# Editing a minibinder against ribosomal protein uS11

The target is small ribosomal subunit protein uS11 from Holosporaceae.

Target sequence: MSKKKRVGVKKKSVHKSGKVYIKATSNNTIMTLVSNETKQVIAWCSPGVVNIKGSRKSTPYAAQTAANKLSEKMHEFGMVEVDIVLVGLGSGRDSAMKAIQGNGFRINSVEDRTSFPHNGCKLPRRPRV

Starting binder sequence: SFEEEIIVTIQLIEMMIEEMEEIAENEEDPEERIEALLEIRGELIDILKQLIEDLRREEEANQ

This is the structural model for those sequences.
């Protein structure tokens, strides 16, 4: 018996280049795949999707597992080039990035969008200068 | 850019909602259906909280 999207060949649109947003918080690591060709989100993954729940969602292992699952979807799209955007400092951040990198994609760029005020020194208190 | 990140986040939310609708319509086992919906709901709440925080931070940075 065939499943709806699985009957024969379910031709997904081909996306050769994409961007992975890795949002790593203290509670979770959520990854979003955007096609560079259409500028649309085409997939996402998180530890919950791979049945890792509760406090374990924030672990490096959970992030790695979810990233490997997302990488499978990326291969199904025919993706070969990947940009990585890192947001946040959660414990899954590096593990997710490394898992994506280890899945055979050509990494064109890695951008860290984590902007934080470091020891408060750029916190304002003083437009006095 | 910040605007691109917001657009991506909104599209992610839309995709999560579509997946919840699909589960509500197609998963016949009530316990599996509820569990799956609650799981995506948890991820959706997390991303919504992050979106609100990002918007607040951007507004403060532009003052």
């Amino acid at each position: 018996m065939s499943k709806k999207k699985r009957v024969g060949v379910k031709k997904k649109s081909v996306h050769k280049s994409g961007k992975v947003y890795i949002k790593a918080t203290s509670n979770n690591t959520i990854m979003t795949l955007v096609s560079n060709e259409t500028k649309q989100v085409i997939a996402w993954c998180s530890p919950g999707v791979v049945n890792i729940k509760g406090s374990r969602k924030s672990t490096p292992y959970a992030a790695q597992t979810a990233a490997n699952k997302l990488s499978e979807k990326m291969h199904e799209f025919g993706m070969v080039e990947v940009d990585i955007v890192l947001v946040g400092l959660g414990s899954g951040r590096d593990s997710a990035m490394k898992a994506i990198q280890g899945n055979g994609f050509r990494i064109n760029s890695v951008e860290d969008r984590t902007s934080f005020p470091h020891n408060g020194c750029k916190l304002p208190r003083r437009p006095r200068v | 850019s910040f605007e691109e990140e917001i657009i991506v986040t909104i599209q992610l939310i839309e995709m999560m909602i579509e997946e919840m609708e699909e589960i509500a319509e197609n998963e016949e086992d009530p316990e599996e259906r509820i569990e799956a919906l609650l799981e995506i709901r948890g991820e959706l709440i997390d991303i919504l909280k992050q979106l609100i925080e990002d918007l607040r931070r951007e507004e403060e940075a532009n003052q």

Every structure and outcome here was computed, and none rests on a binding measurement.

## The two helices around target W44

The first variant was Q11Y/M16F/E35D. In helix 1, Q11 had packed on target Q40 and V41 and hydrogen-bonded to the V41 backbone, while M16 lay on target W44. In helix 2, E35 had formed a salt bridge with target K53. The variant underperformed the starting sequence by a wide margin in silico. It could not be placed reliably on the target, leaving no contacts to explain the result.

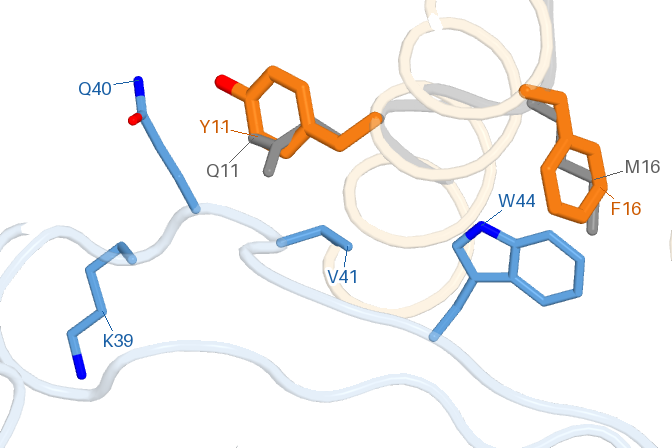
Q11Y and M16F near target Q40, V41 and W44, with old side chains gray, new ones orange and target residues blue. These views use one predicted model apiece and draw its polar contacts as dashes; the description keeps to bonds found in a majority of the models.

E22D/E28P/E43M changed two positions without steady contacts, plus E43, which had hydrogen-bonded to target N28, packed on W44 and paired with K57. It underperformed the parent sequence, meaning the best design so far. The binder shifted, and M43 rested on target I30 and W44. Methionine cannot form a salt bridge, so the added packing may have been poor compensation.

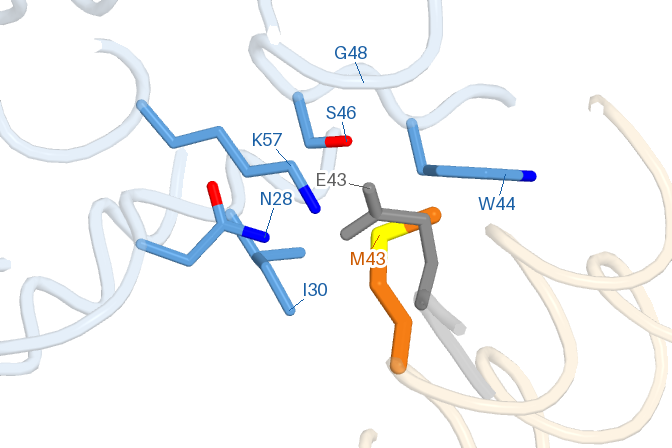
E43M among target N28, I30, W44 and K57.

In E39N/E43D/E53I, E39 had packed on target G48 and shared target K57 with E43, while E53 had no lasting contact. This variant outperformed in silico and became the parent sequence. N39 stayed on target G48 but gave up its salt bridge. D43 held target N28 and K57, added a hydrogen bond to S46 and packed on I30. The shorter acid plausibly fitted these polar partners better, though its contribution was not isolated.

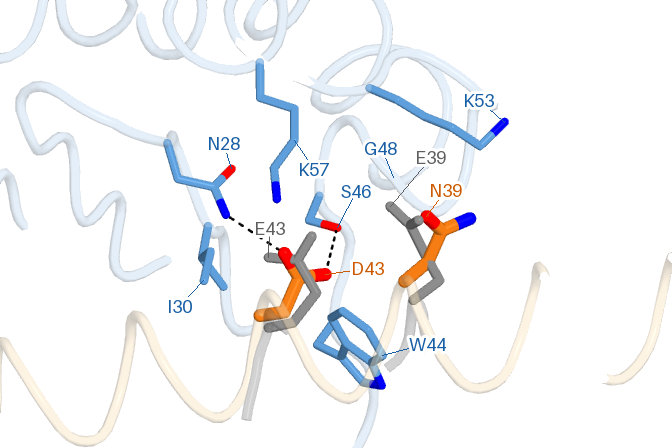
E43D and E39N beside target N28, S46, G48 and K57.

## Binder positions 43 and 35

F2Y/D43S/A61G altered the new aspartate, along with F2, which had grazed target R113, and the noncontacting A61. The variant underperformed heavily. In a shifted pose, S43 hydrogen-bonded to target S46 and touched W44 but lost N28 and K57, and binder E35 let go of target K53. A hydroxyl was probably an incomplete substitute for a carboxylate.

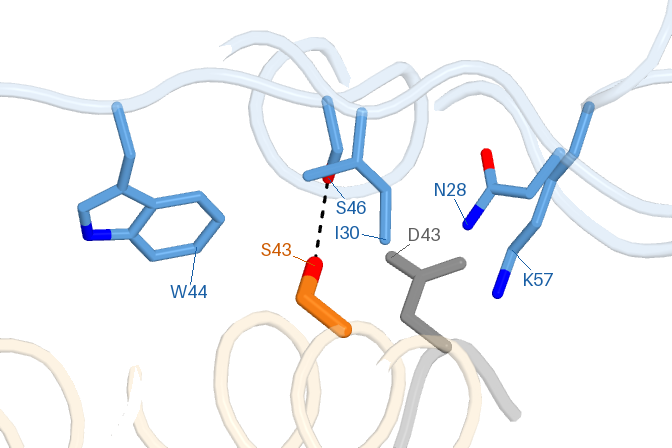
D43S near target N28, W44, S46 and K57.

V8T/E22Y/D43R replaced V8, which had packed on target Y21 and V34, the noncontacting E22, and again the partner of target K57. It too underperformed badly in silico, with no dependable binding pose. Arginine might have repelled that lysine, and threonine put a hydroxyl at a nonpolar contact.

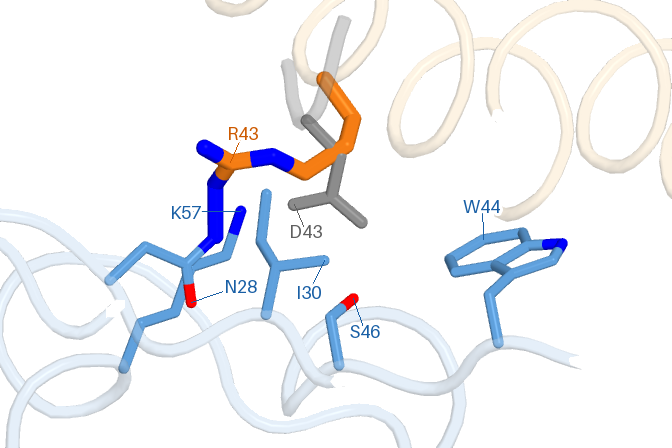
D43R with target N28, S46 and K57.

Before S1D/N26P/E35K, S1 had brushed target R113, N26 had made no steady contact, and E35 had packed and paired with target K53. The variant greatly underperformed the parent sequence, and its placement was uncertain. Charge reversal opposite the target lysine was one possible cause; proline, which lacks the backbone NH that a helix uses, was another.

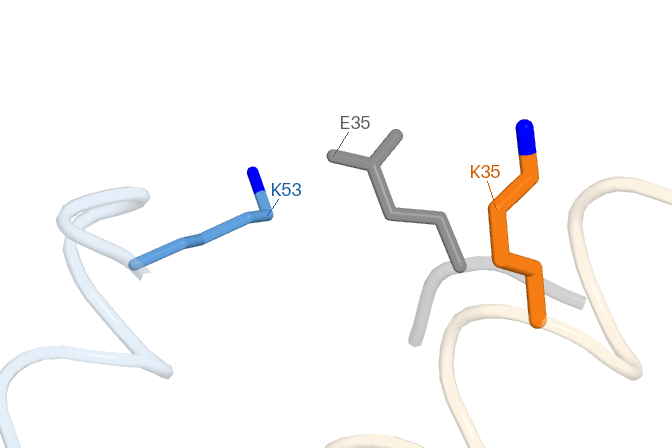
E35K and target K53, with the variant laid onto the earlier design's pose.

M16Y/E35W/Q50N edited the methionine on target W44, the acid at target K53 and a glutamine just reaching target T25. In silico, it underperformed by a large margin. The binder moved: Y16 packed on target I30, W35 found no steady partner, and binder E19 lost its hydrogen bond to target W44. The bulky rings may have disturbed the fit while removing a useful charge pair.

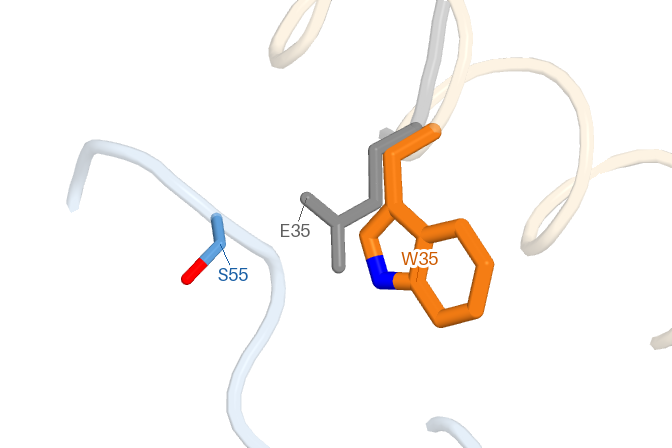
E35W near target S55, with the old binder laid onto the new pose.

## Helix 1 along target V41

In Q11I/E19D/R57K, Q11 had packed and hydrogen-bonded at target Q40 and V41, E19 had done both at target W44, and R57 had rested on target S115. The variant underperformed. D19 preserved its contacts and the new lysine only skimmed target S115. I11 kept just the packing on target V41, perhaps because a short, branched side chain could not also reach Q40.

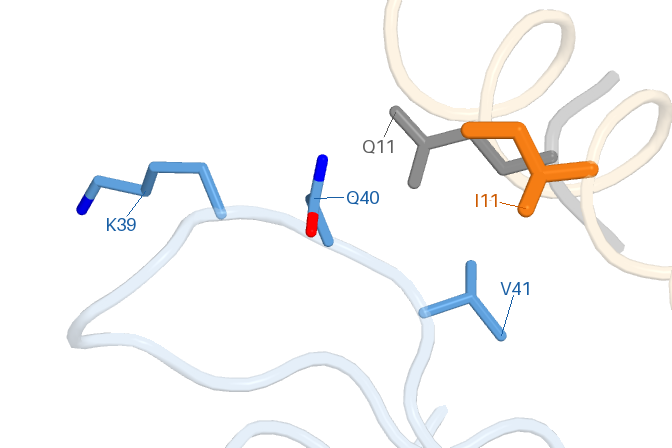
Q11I beside target K39, Q40 and V41.

V8I/M16N/R57H changed residues that had packed on target Y21 and V34, W44, and S115, respectively. This combination also underperformed in silico. I8 additionally reached target V41 and N16 stayed on W44, but H57 had no steady contact. Binder L12 lost target T32, and binder E19 stopped packing on target W44, suggesting that the local gain came at a cost along the helix.

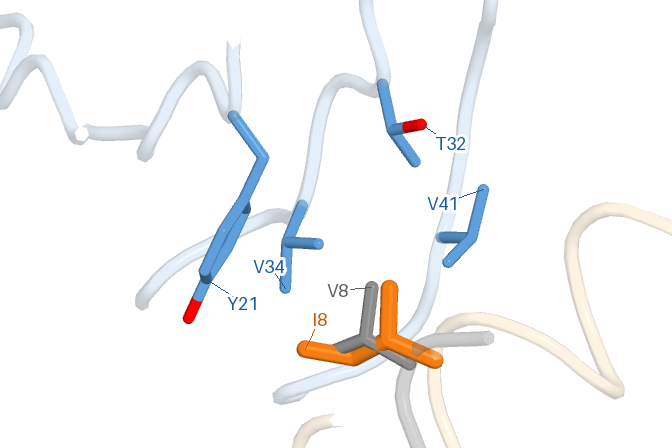
V8I among target Y21, T32, V34 and V41.

Q11M/E21I/G42D revisited the glutamine at target Q40 and V41 and changed two residues without steady contacts. It outperformed the parent sequence and replaced it. M11 packed on both target residues without the hydrogen bonds, and D42 lightly touched target K57. Binder V8 gained target T32, N39 hydrogen-bonded to target N51, and E4 took over the target R113 salt bridge from E5. Methionine's flexible reach may have helped, as may replacing a helical glycine.

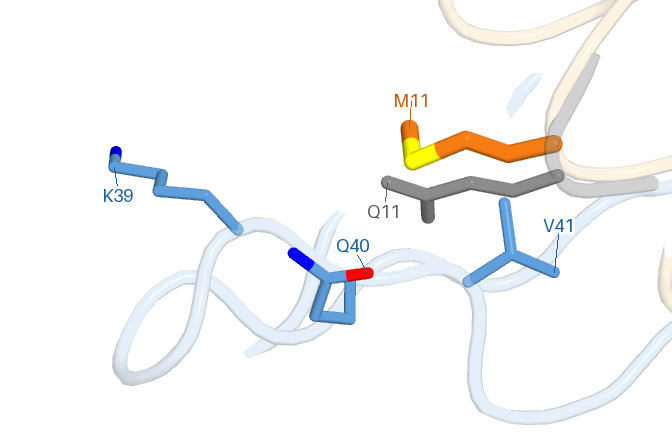
Q11M against target K39, Q40 and V41.

## The patches at target N28 and Y21

Ahead of I40Y/D43Q/D46E, I40 had packed on target W44, and both aspartates had engaged target N28 and K57. The variant underperformed in silico. Y40 and E46 retained those partners, whereas Q43 lost them, keeping target S46 and packing on W44 and G48. Binder N39 also lost target G48 and N51. Neutralizing position 43 again seemed a likely cost.

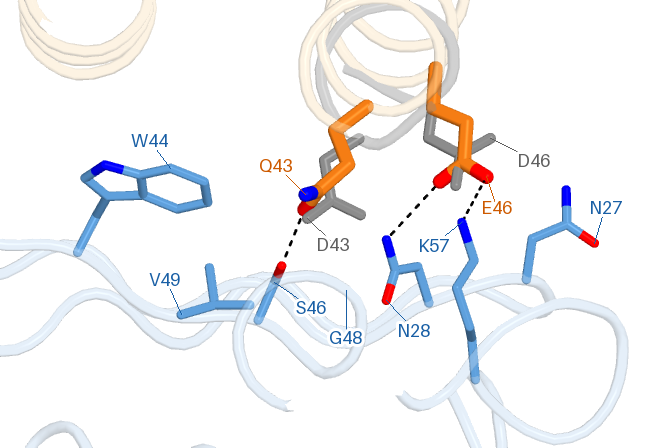
D43Q and D46E near target N28, S46, G48 and K57.

S1P/E4L/E5W rebuilt the binder's N-terminus. S1 had grazed target R113, E4 had hydrogen-bonded to target Y21 and paired with R113, and E5 had lightly touched target K23, V87 and R113. The result underperformed severely. W5 packed on target Y21 and V87, but L4 merely brushed Y21 and P1 made no steady contact. Removing both acids near the target arginine may have hurt, as may tryptophan's bulk.

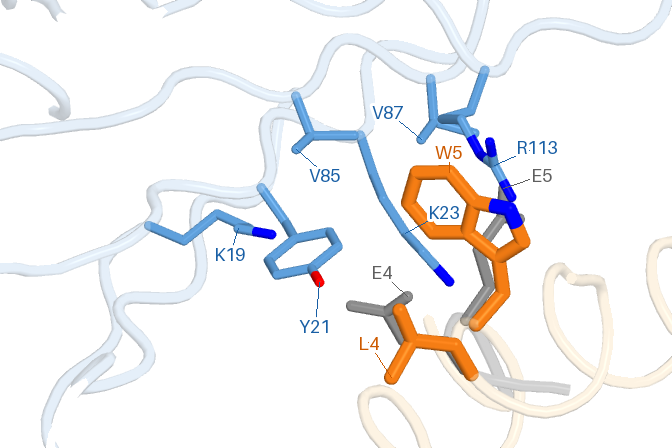
E5W and E4L near target Y21, V87 and R113.

E5D/D43A/I47V shortened the loosely engaged E5, the aspartate bonded to target N28, S46 and K57, and an isoleucine on target I30. It underperformed the parent sequence. D5 paired with target R113, but A43 only packed on W44 and V47 scarcely reached I30. The losses on helix 2 probably outweighed the new salt bridge.

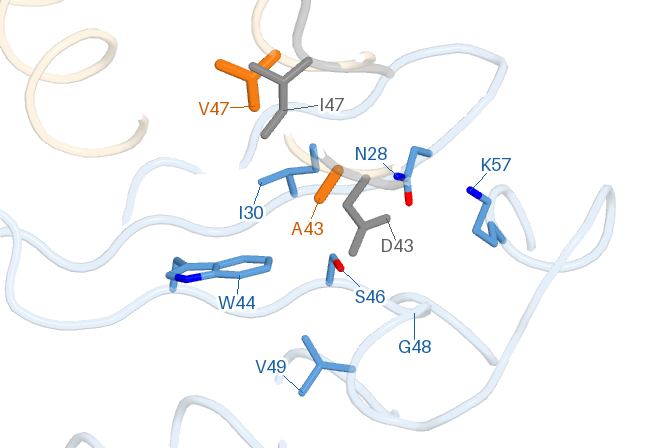
D43A and I47V near target N28, I30, W44 and K57.

In E4F/M15W/D46H, E4 had held target Y21 and R113, M15 had lain along target V41, I42, A43 and W44, and D46 had bonded to target N28 and K57. The variant underperformed markedly in silico. F4 turned to target K39, W15 lost A43, and H46 only packed on N28. Binder E5 picked up target R113, but D54 lost target K23. The rings likely fitted poorly while sacrificing polar contacts.

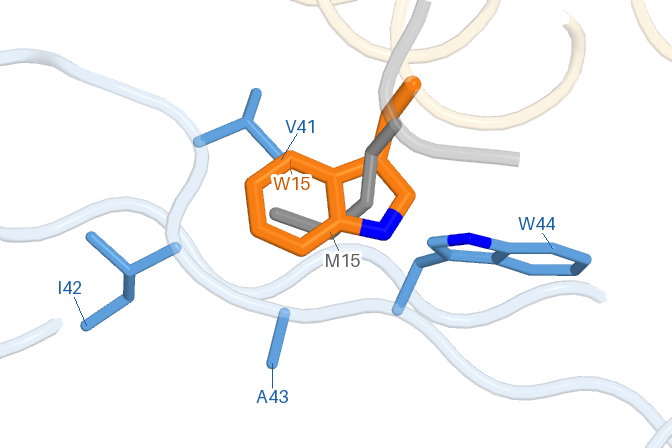
M15W along target V41, I42, A43 and W44.

E4S/E5D/M11L edited both acids near target R113 and the methionine on target Q40 and V41. It performed about as well as the parent sequence, which was retained. S4 had no steady contact, D5 supplied the target R113 salt bridge, and L11 packed only on V41. Apparently either position could provide the acid, and leucine was tolerable in this combination.

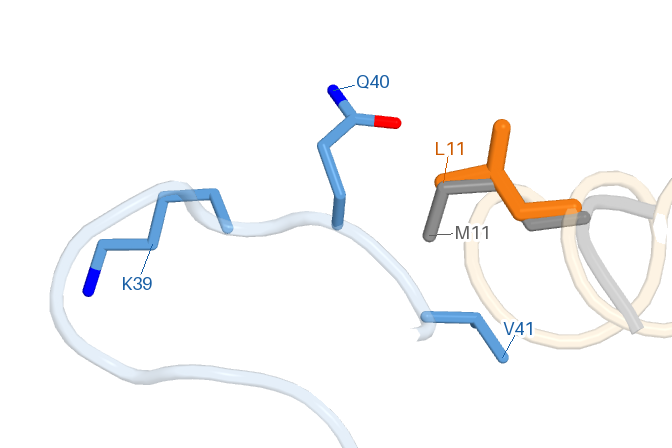
M11L beside target K39, Q40 and V41.

E5L/E19D/A61R changed the glutamate skimming target K23, V87 and R113, the glutamate on target W44, and a noncontacting alanine. The variant outperformed in silico and was carried forward. L5 packed on target Y21, V87 and R113, D19 kept the hydrogen bond to W44, and R61 brushed target F116, H118 and N119. With E4 still pairing with the target arginine, position 5 was plausibly free to make nonpolar contacts. E19D had also appeared in an underperforming variant, so its role remained unclear.

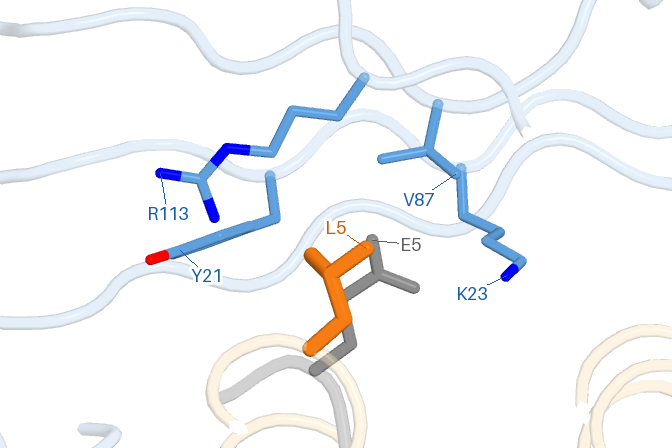
E5L among target Y21, K23, V87 and R113.

M15K/E18L/E32L replaced the methionine spanning target V41 to W44 and two glutamates without steady contacts. It roughly matched the parent sequence in silico and was not adopted. K15 packed on target V41 and I42, presumably through its hydrocarbon stem, and neither leucine engaged the target. Binder V8 and M11 also lost some packing, so the contacts did not explain the even outcome.

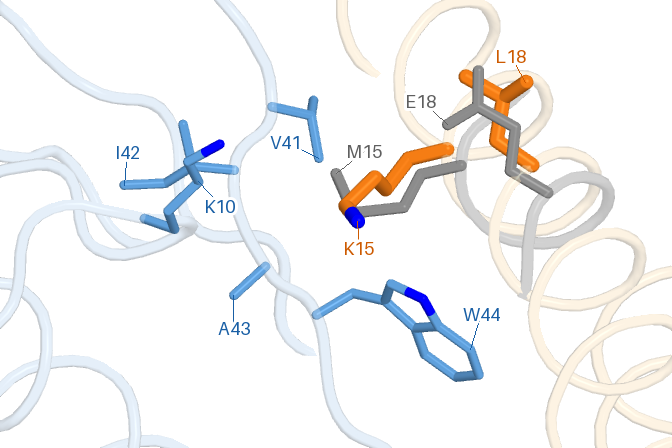
M15K and E18L with target K10, V41, I42 and W44.

## What this target wants from a binder

The best design combined E39N/E43D/E53I, Q11M/E21I/G42D and E5L/E19D/A61R. It far outperformed the starting sequence in silico, and its interface was predicted with confidence.

Final binder sequence: SFEELIIVTIMLIEMMIEDMIEIAENEEDPEERIEALLNIRDDLIDILKQLIIDLRREEERNQ

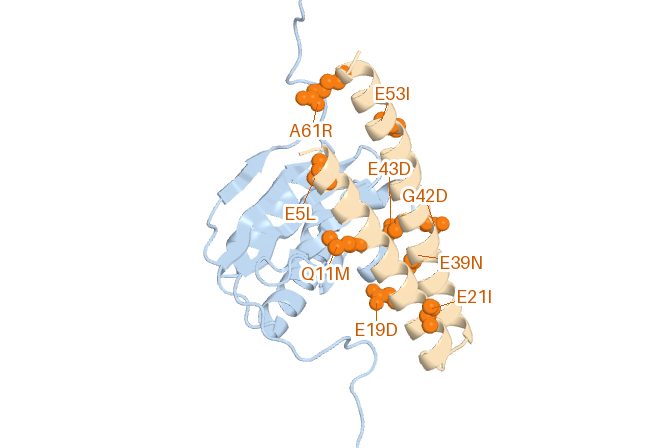
The final complex, with the target pale blue, the binder pale orange and side chains that differ from the start as orange spheres.

The predictions favored nonpolar side chains of moderate size along helix 1: L5 on target Y21 and V87, V8 on Y21, T32 and V34, M11 on Q40 and V41, and M15 along V41 to W44. Binder L12, M16 and I40 packed around target W44, D19 hydrogen-bonded to it, and binder I47 covered target I30. An acid at binder position 4 or 5 paired with target R113.

On helix 2, they favored acids facing the target's lysines: E35 at K53, D43 and D46 at K57 and N28, and D54 at K23. Binder N39 added hydrogen bonds to target G48 and N51, and Q50 packed on target K23 and T25.

The predictions argued against replacing binder D43 or E35, reversing their charges, or placing aromatic rings at binder positions 4, 5, 11, 15 and 16. Because every variant carried several edits, these preferences describe patterns across combinations rather than the effect of any single edit.